# Fitting a Minibinder to a UPF0178 Protein

A phenylalanine on a helix of the target, the UPF0178 protein MJA45_10760 from Paenibacillaceae, marked the site approached by a 92-residue helical minibinder. Every structure and binding effect described here was computed rather than measured, and experiments might show otherwise.

Target sequence: MTNKVIVDADACPVKPEIVRTASAFGIEVWMVASFDHRLAPAEGVKVIQVDRSDQSVDLYIANRIGKGDILVTQDFGLATIGLAKQAVVLSNRGQVYTDRTINFLLENRHEQAKKRRGGKHTKGPRPFTDEDRQRFQQTLTKVLKVLQENLQV

Starting binder: SEERFLKLLEKLAEEADEFDARELMVLIALAQIFAEEAADDKELVARLSKQKEKLTKELRKKYPEYSDKDIEEAYKEYKVIFEAMFEEEEEQ

Folding the sequences together gives this model.
Amino acid sequence: MTNKVIVDADACPVKPEIVRTASAFGIEVWMVASFDHRLAPAEGVKVIQVDRSDQSVDLYIANRIGKGDILVTQDFGLATIGLAKQAVVLSNRGQVYTDRTINFLLENRHEQAKKRRGGKHTKGPRPFTDEDRQRFQQTLTKVLKVLQENLQV
Amino acid sequence: SEERFLKLLEKLAEEADEFDARELMVLIALAQIFAEEAADDKELVARLSKQKEKLTKELRKKYPEYSDKDIEEAYKEYKVIFEAMFEEEEEQ
Repeated sequence: MTNKVIVDADACPVKPEIVRTASAFGIEVWMVASFDHRLAPAEGVKVIQVDRSDQSVDLYIANRIGKGDILVTQDFGLATIGLAKQAVVLSNRGQVYTDRTINFLLENRHEQAKKRRGGKHTKGPRPFTDEDRQRFQQTLTKVLKVLQENLQV
Repeated sequence: SEERFLKLLEKLAEEADEFDARELMVLIALAQIFAEEAADDKELVARLSKQKEKLTKELRKKYPEYSDKDIEEAYKEYKVIFEAMFEEEEEQ
């Protein structure tokens, strides 16, 4: 079975980083989009255009993601479905979510709760920065190195 | 958003008999989390709760070894992920 990087592409700001990094490791990228916008063809990139509703992208991904695949998304619902299917989930900002990550977050819950003071219910998403972009690329590289090492028996 | 997730959940629930216990417990947990987030929209809460109930019945039917405690533990675990992803997006 060949693993892939599958991307919730409609709102993904790191598409160039995904393509560049995945190309370096020879892993296929599936860009799933609900828009009638053209994504540029690239070697190792499979572009999937689905219906123009958001649930069509989510449903396509949910039915195609498999164990050990890498899912790139900022959507909590889709991310958690990916985890249920034993994928490695990366946020657009370079956070990794796995079953192992859940345990770490549970153990550190008190420290994080102290840092969450403020009106989070009134705030919108923070801007996407060059630091976020760099963190994402570094994290994806790390994840793909682990995948490559696990394939070397 | 809650409405985007509800639409996905309704489609997935049509094939609930295709899911294993882990997948069912995740969907049940997500339905509860999104119902809590949609509290100001009573119709959306009711629809999410209906799907949660349907999925819970399927879990009990196919995987009776799983208890209400198992469902609650799954909810707690995925709620932690929800909070982490929310903090990741929160404007400083």

That phenylalanine, Phe76, lay against binder helices 2 and 4, while binder helix 1 rested on target Asp58 and Leu59. The end of helix 4 reached a polar patch around target Gln74, Arg93 and Arg126. Each variant was made by swapping residues in the best binder so far, called the parent sequence.

## 1. Positions 15 and 34

Changing glutamate 15 to arginine and phenylalanine 34 to tyrosine gave a gain in predicted affinity. Glu15 had no steady partner, whereas Arg15 hydrogen-bonded to target Asn63. Tyr34 kept the old ring's packing against target Phe76 and Gly77, and its hydroxyl added a hydrogen bond to the Gly77 backbone. Either bond may have helped, and both swaps were carried forward.

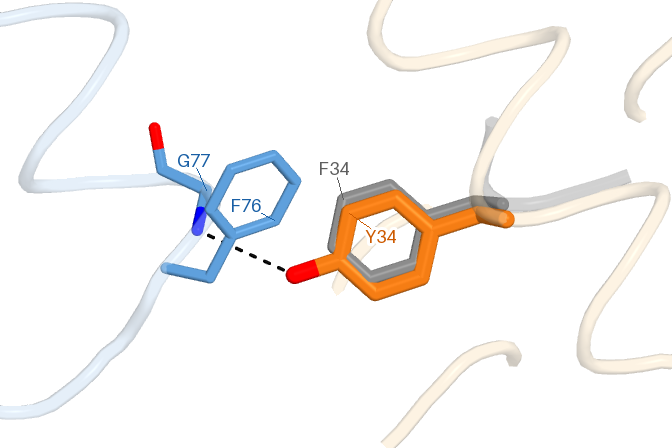
Phenylalanine 34 to tyrosine beside target Phe76 and Gly77, with the old side chain gray, the new one orange and target residues blue. Throughout, dashed lines are the polar contacts of just the one model drawn; only those that persist from model to model count as bonds in the text.

## 2. Positions 27 and 88

Scoring leucine 27 to alanine with glutamate 88 to leucine suggested much poorer binding. In the parent, Leu27 lay against target Ile81, and Glu88 hydrogen-bonded to target Gln74 and Ser91. The variant could not be placed reliably, so its contacts were unknown. Alanine offers less packing surface and a leucine side chain cannot hydrogen-bond, making either swap a plausible cause. Neither was kept.

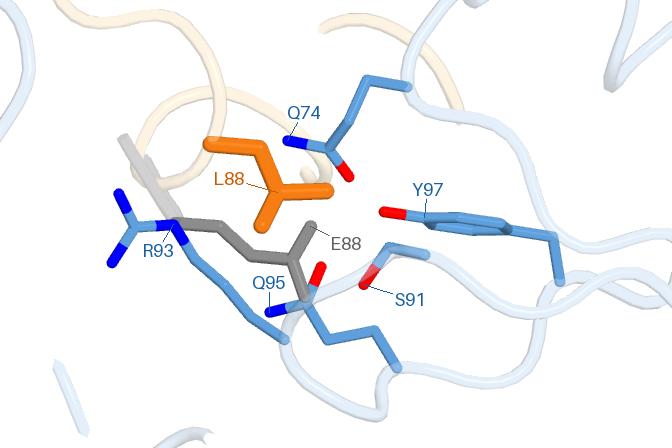
Glutamate 88 to leucine, with target Gln74, Ser91 and Tyr97.

## 3. Positions 12 and 89

A variant with leucine 12 to valine and glutamate 89 to asparagine was built from the parent sequence and was predicted to be the weaker binder. Position 12 only grazed the target in either form. Asn89 kept a backbone hydrogen bond to target Arg126, but the salt bridge to target Arg93 became a hydrogen bond, and the bond to target Gln74 disappeared. These losses may have outweighed new contacts between the binder's tail and target Gly124. The parent was retained.

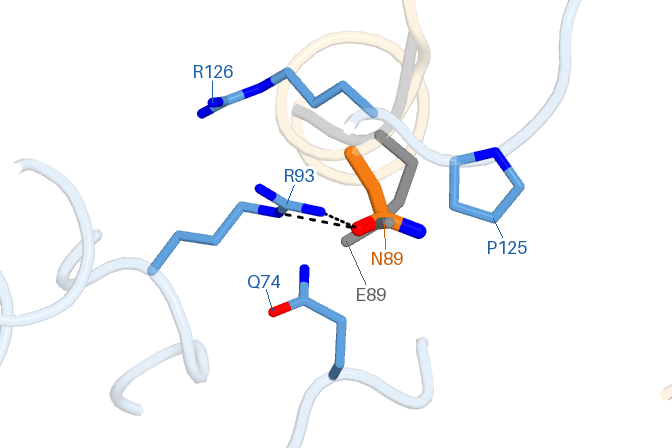
Glutamate 89 to asparagine, with target Gln74, Arg93, Pro125 and Arg126.

## 4. Positions 22, 77, 83 and 86

Together, arginine 22 to leucine, glutamate 77 to glutamine, glutamate 83 to glutamine and phenylalanine 86 to tyrosine brought a loss of predicted affinity. Arg22 had formed a salt bridge with target Asp99 and a hydrogen bond to the backbone of target Leu83, and leucine made neither. Gln77 and Tyr86 kept only part of their predecessors' packing, while position 83 stayed peripheral. Removing Arg22 seemed the likeliest cost, though it was not tested alone, and the set was dropped.

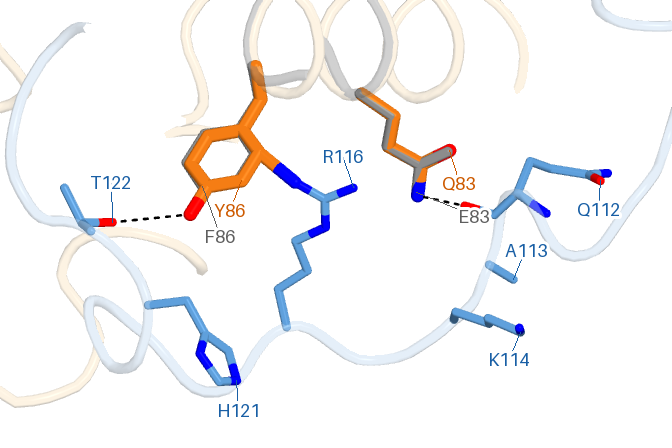
Phenylalanine 86 to tyrosine and glutamate 83 to glutamine, near target Ala113, Lys114, Arg116 and His121.

## 5. Positions 11 and 88

Modelling lysine 11 to leucine with glutamate 88 to aspartate suggested poorer binding. Position 11 hardly met the target before or after. Asp88 gained a salt bridge to target Arg126 but lost the hydrogen bonds to target Gln74 and Ser91. Aspartate carries the same charge on a side chain one carbon shorter, so reach probably mattered here. The parent stood.

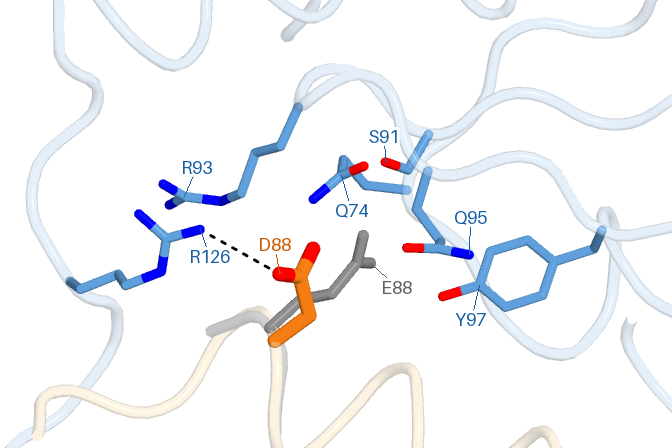
Glutamate 88 to aspartate, with target Gln74, Ser91 and Arg126.

## 6. Position 82

The phenylalanine 82 to tyrosine variant was predicted to be neither appreciably stronger nor weaker than the parent sequence. Both rings rested on target Phe76, and the added hydroxyl found no steady partner. The swap was not adopted.

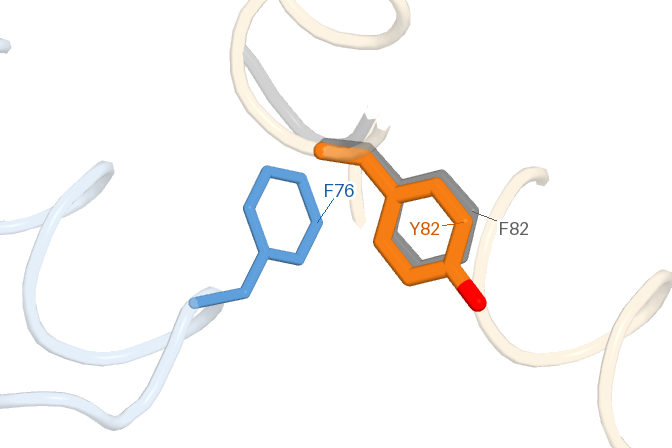
Phenylalanine 82 to tyrosine beside target Phe76.

## 7. Positions 81 and 89

Changing isoleucine 81 to valine and glutamate 89 to proline produced a large loss of predicted affinity. The binder's smaller Val81 no longer reached target Tyr97. Pro89 merely touched target Arg93, giving up that salt bridge and the hydrogen bonds to target Gln74 and Arg126. Proline restricts the backbone and lacks an amide hydrogen, which may explain why neighbouring Glu88 also lost its bond to Arg126. Both swaps were discarded.

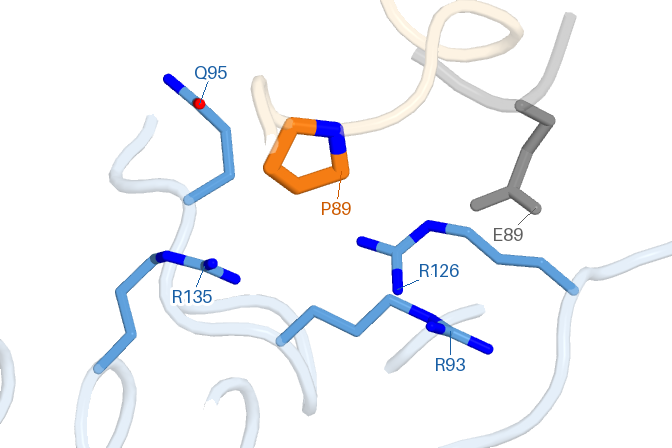
Glutamate 89 to proline near target Arg93 and Arg126, with the old binder laid onto the new pose.

## 8. Positions 30 and 87

Scoring leucine 30 to tyrosine with glutamate 87 to tryptophan suggested far poorer binding. Tyr30 still met target Phe76 and Thr80 but no longer Gly77, while Trp87 made fuller contact with target Gln112. Elsewhere, binder Leu27, Tyr78 and Ala84 lost packing contacts. A bulky ring at position 30 may have wedged the surfaces apart, although the tryptophan could have shared the blame. The parent was kept.

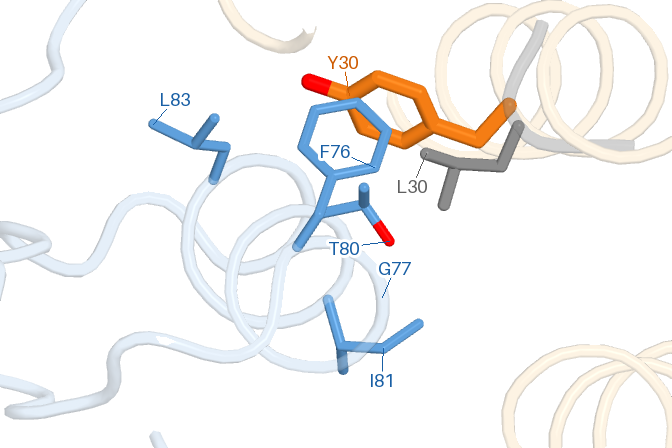
Leucine 30 to tyrosine, with target Phe76, Gly77, Thr80 and Ile81.

## 9. Positions 11, 78, 82 and 91

The next variant combined lysine 11 to arginine, tyrosine 78 to leucine, phenylalanine 82 to tyrosine and glutamate 91 to asparagine, and it was predicted to be the stronger binder. Arg11 and Asn91 turned glancing contacts into packing against target Leu59 and Arg126, respectively. Binder Leu78 kept the contact with target Thr80 and added Phe76, while Tyr82 now hydrogen-bonded to the backbone of target Gly119. Since Tyr82 alone had been neutral, the gain probably needed at least one of the other swaps. All four entered the parent sequence.

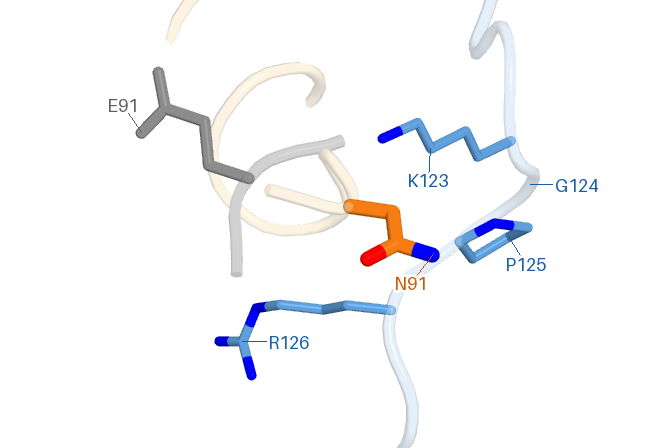
Glutamate 91 to asparagine near target Lys123 to Arg126, with the old binder laid onto the new pose.

## 10. Positions 27, 80, 84 and 89

Combining leucine 27 to methionine, valine 80 to proline, alanine 84 to histidine and glutamate 89 to asparagine led to a steep loss of predicted affinity. In the parent, the first three positions had packed against target residues including Ile81, Leu105 and Tyr97, and Glu89 had paired with target Arg93. No dependable complex emerged, so new contacts could not explain the result. A proline within helix 4 and the lost charge were both reasonable suspects. Nothing was carried forward.

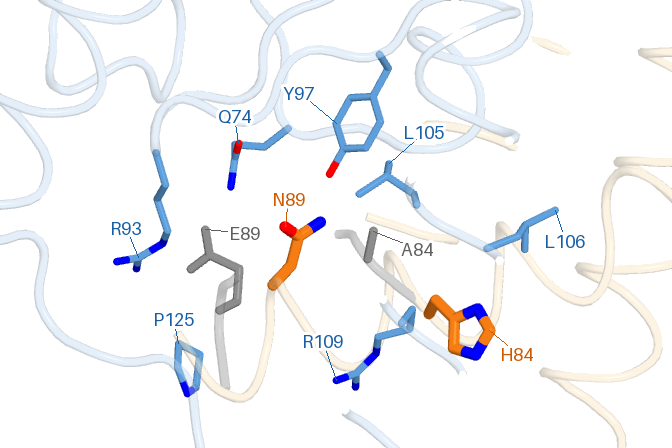
Glutamate 89 to asparagine and alanine 84 to histidine, with target Gln74, Arg93, Tyr97 and Leu105.

## 11. Positions 77 and 89

Modelling glutamate 77 to glycine with glutamate 89 to tryptophan suggested much poorer binding. Trp89 lay against target Gly124 and Pro125 and kept the backbone bond to Arg126, but abandoned target Gln74 and Arg93. Binder Gly77 only brushed target Ile102, and glycine also tends to loosen a helix. Both effects could have contributed, and the variant was set aside.

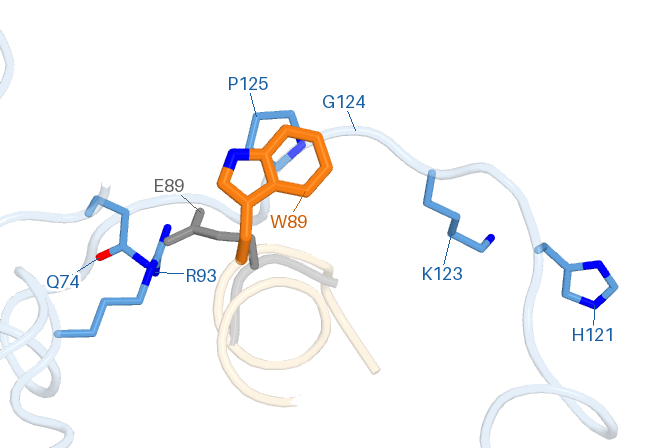
Glutamate 89 to tryptophan, with target Gln74, Arg93, Gly124 and Pro125.

## 12. Position 80

Built from the same parent, the valine 80 to proline variant was predicted to be by far the weaker binder. Valine had packed against target Leu105, Leu106 and Arg109, whereas proline met only Leu106. Binder Leu30 and Ile81 lost contacts too, consistent with a distorted helix disturbing the wider interface. This swap, also rejected, might by itself have accounted for variant 10.

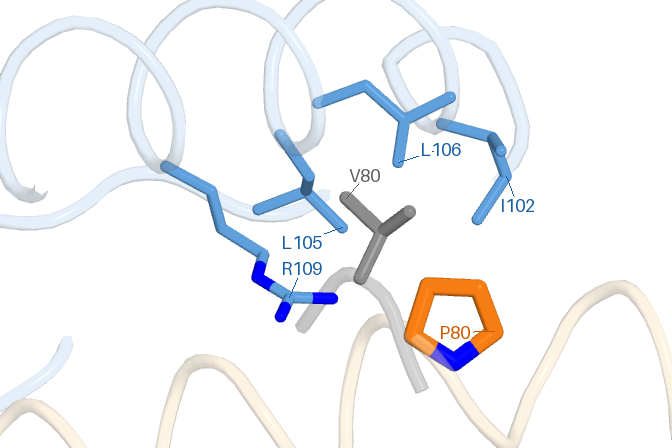
Valine 80 to proline, with target Ile102, Leu105, Leu106 and Arg109.

## 13. Position 30

Changing leucine 30 to threonine yielded a gain in predicted affinity. Leucine had touched target Phe76, Gly77, Thr80 and Ile81. Threonine touched only Thr80, but also hydrogen-bonded to it. Meanwhile, binder Arg4 and Phe5 settled against target Asp75 and Gly77, and binder Arg22 bonded to the backbone of target Ala84. The matched hydroxyl, perhaps helped by a smaller side chain that let the surfaces settle, apparently outweighed the lost packing. This variant became the parent.

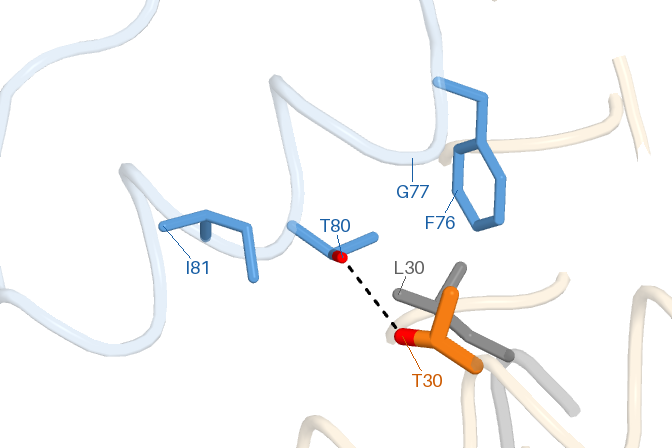
Leucine 30 to threonine, with target Phe76, Gly77, Thr80 and Ile81.

## 14. Positions 19, 30, 77 and 85

Scoring phenylalanine 19 to glutamate, threonine 30 to isoleucine, glutamate 77 to methionine and methionine 85 to valine suggested far poorer binding. Met85 had spanned target Gln74, Phe76, Ala79 and Tyr97, but valine reached only Tyr97. Binder Glu88 lost its bonds to target Gln74 and Ser91, and Ile30 could not hydrogen-bond to target Thr80. Position 19 stayed marginal and Met77 added contact with target Leu106, so the swaps at 85 and 30 were the likelier causes. None was kept.

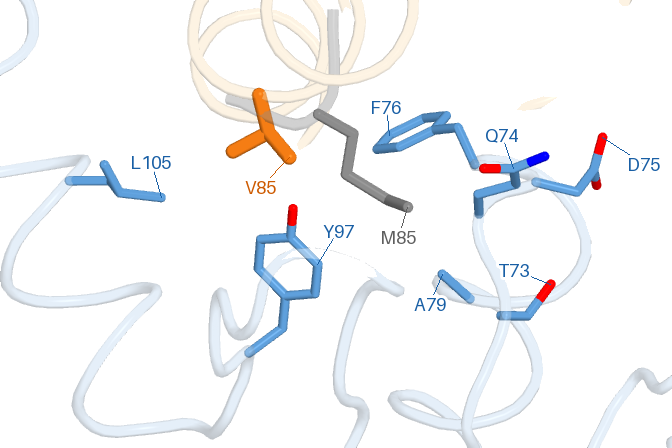
Methionine 85 to valine, with target Gln74, Phe76, Ala79 and Tyr97.

## 15. Positions 77 and 90

The variant carrying glutamate 77 to aspartate and glutamate 90 to alanine was expected to bind about as well as the parent sequence. Asp77 preserved the packing against target Ile102, and binder loop position 90 only skimmed the target in either form. The parent remained in place.

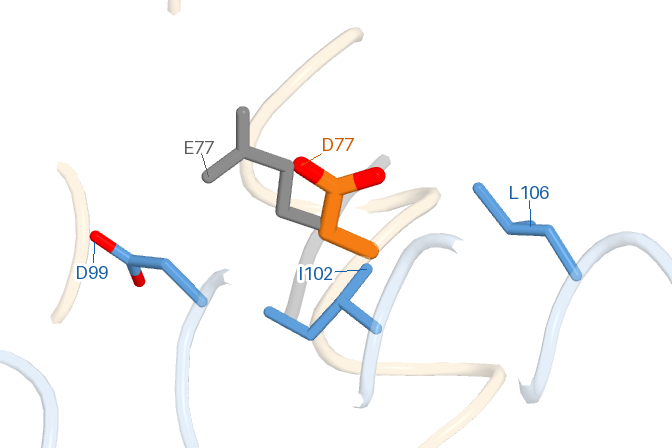
Glutamate 77 to aspartate, with target Asp99, Ile102 and Leu106.

## 16. Positions 12, 81, 82 and 88

Changing leucine 12 to histidine, isoleucine 81 to methionine, tyrosine 82 to phenylalanine and glutamate 88 to aspartate gave a loss of predicted affinity. His12 remained peripheral, Met81 added contact with target Ala79, and Phe82 still met target Phe76. Asp88 bonded to target Ser91 and formed a salt bridge with Arg126, but lost the bonds to target Gln74 and Tyr97. As in variant 5, the shorter acid was a plausible cause that was not isolated. The swaps were dropped.

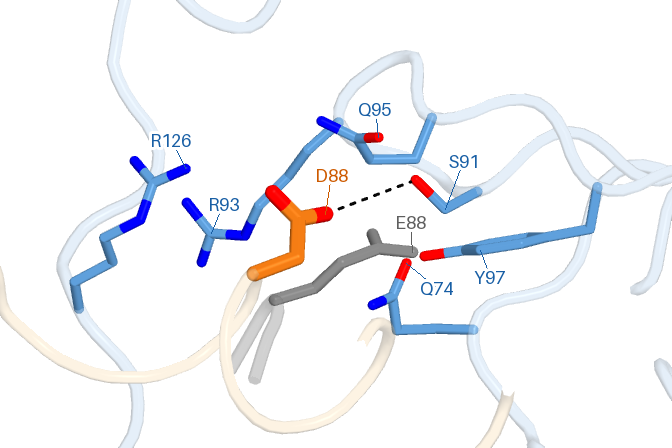
Glutamate 88 to aspartate, with target Gln74, Ser91, Tyr97 and Arg126.

## What the predictions favored

The best design was variant 13, predicted to bind far better than the starting binder. It had accumulated Arg11, Arg15, Thr30, Tyr34, Leu78, Tyr82 and Asn91.

Final binder: SEERFLKLLERLAERADEFDARELMVLIATAQIYAEEAADDKELVARLSKQKEKLTKELRKKYPEYSDKDIEEAYKELKVIYEAMFEEEENQ

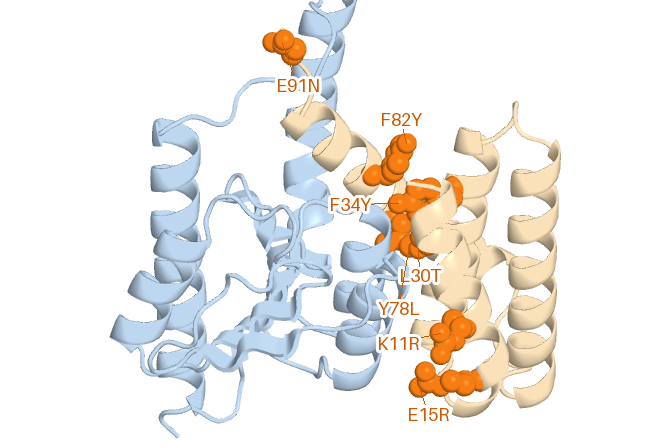
The final complex, with the target pale blue, the binder pale orange and side chains that differ from the start as orange spheres.

The predictions favored a hydrophobic collar around target Phe76, supplied by binder Ile33, Tyr34, Ile81, the long Met85 and either phenylalanine or tyrosine at 82. Beside it, binder position 30 did best with a small side chain able to hydrogen-bond to target Thr80, the only gain traced to a single swap. Binder Val80 covered target Leu105 and Leu106.

At the polar patch, the models preferred glutamate at binder positions 88 and 89, the first reaching target Gln74, Ser91 and Tyr97 and the second pairing with target Arg93. Every variant that replaced either fared worse, although each carried other swaps too. Binder Arg4 and Arg22 complemented the target's aspartates, and Arg15 reached target Asn63. By contrast, the binder tolerated a shorter acid at 77 together with alanine at 90.

The clearest thing to avoid was proline at binder position 80, within helix 4. With less certainty, the predictions also argued against a bulky ring at 30, a short side chain at 85, removing the arginine at 22, and shortening or neutralizing the glutamates at 88 and 89.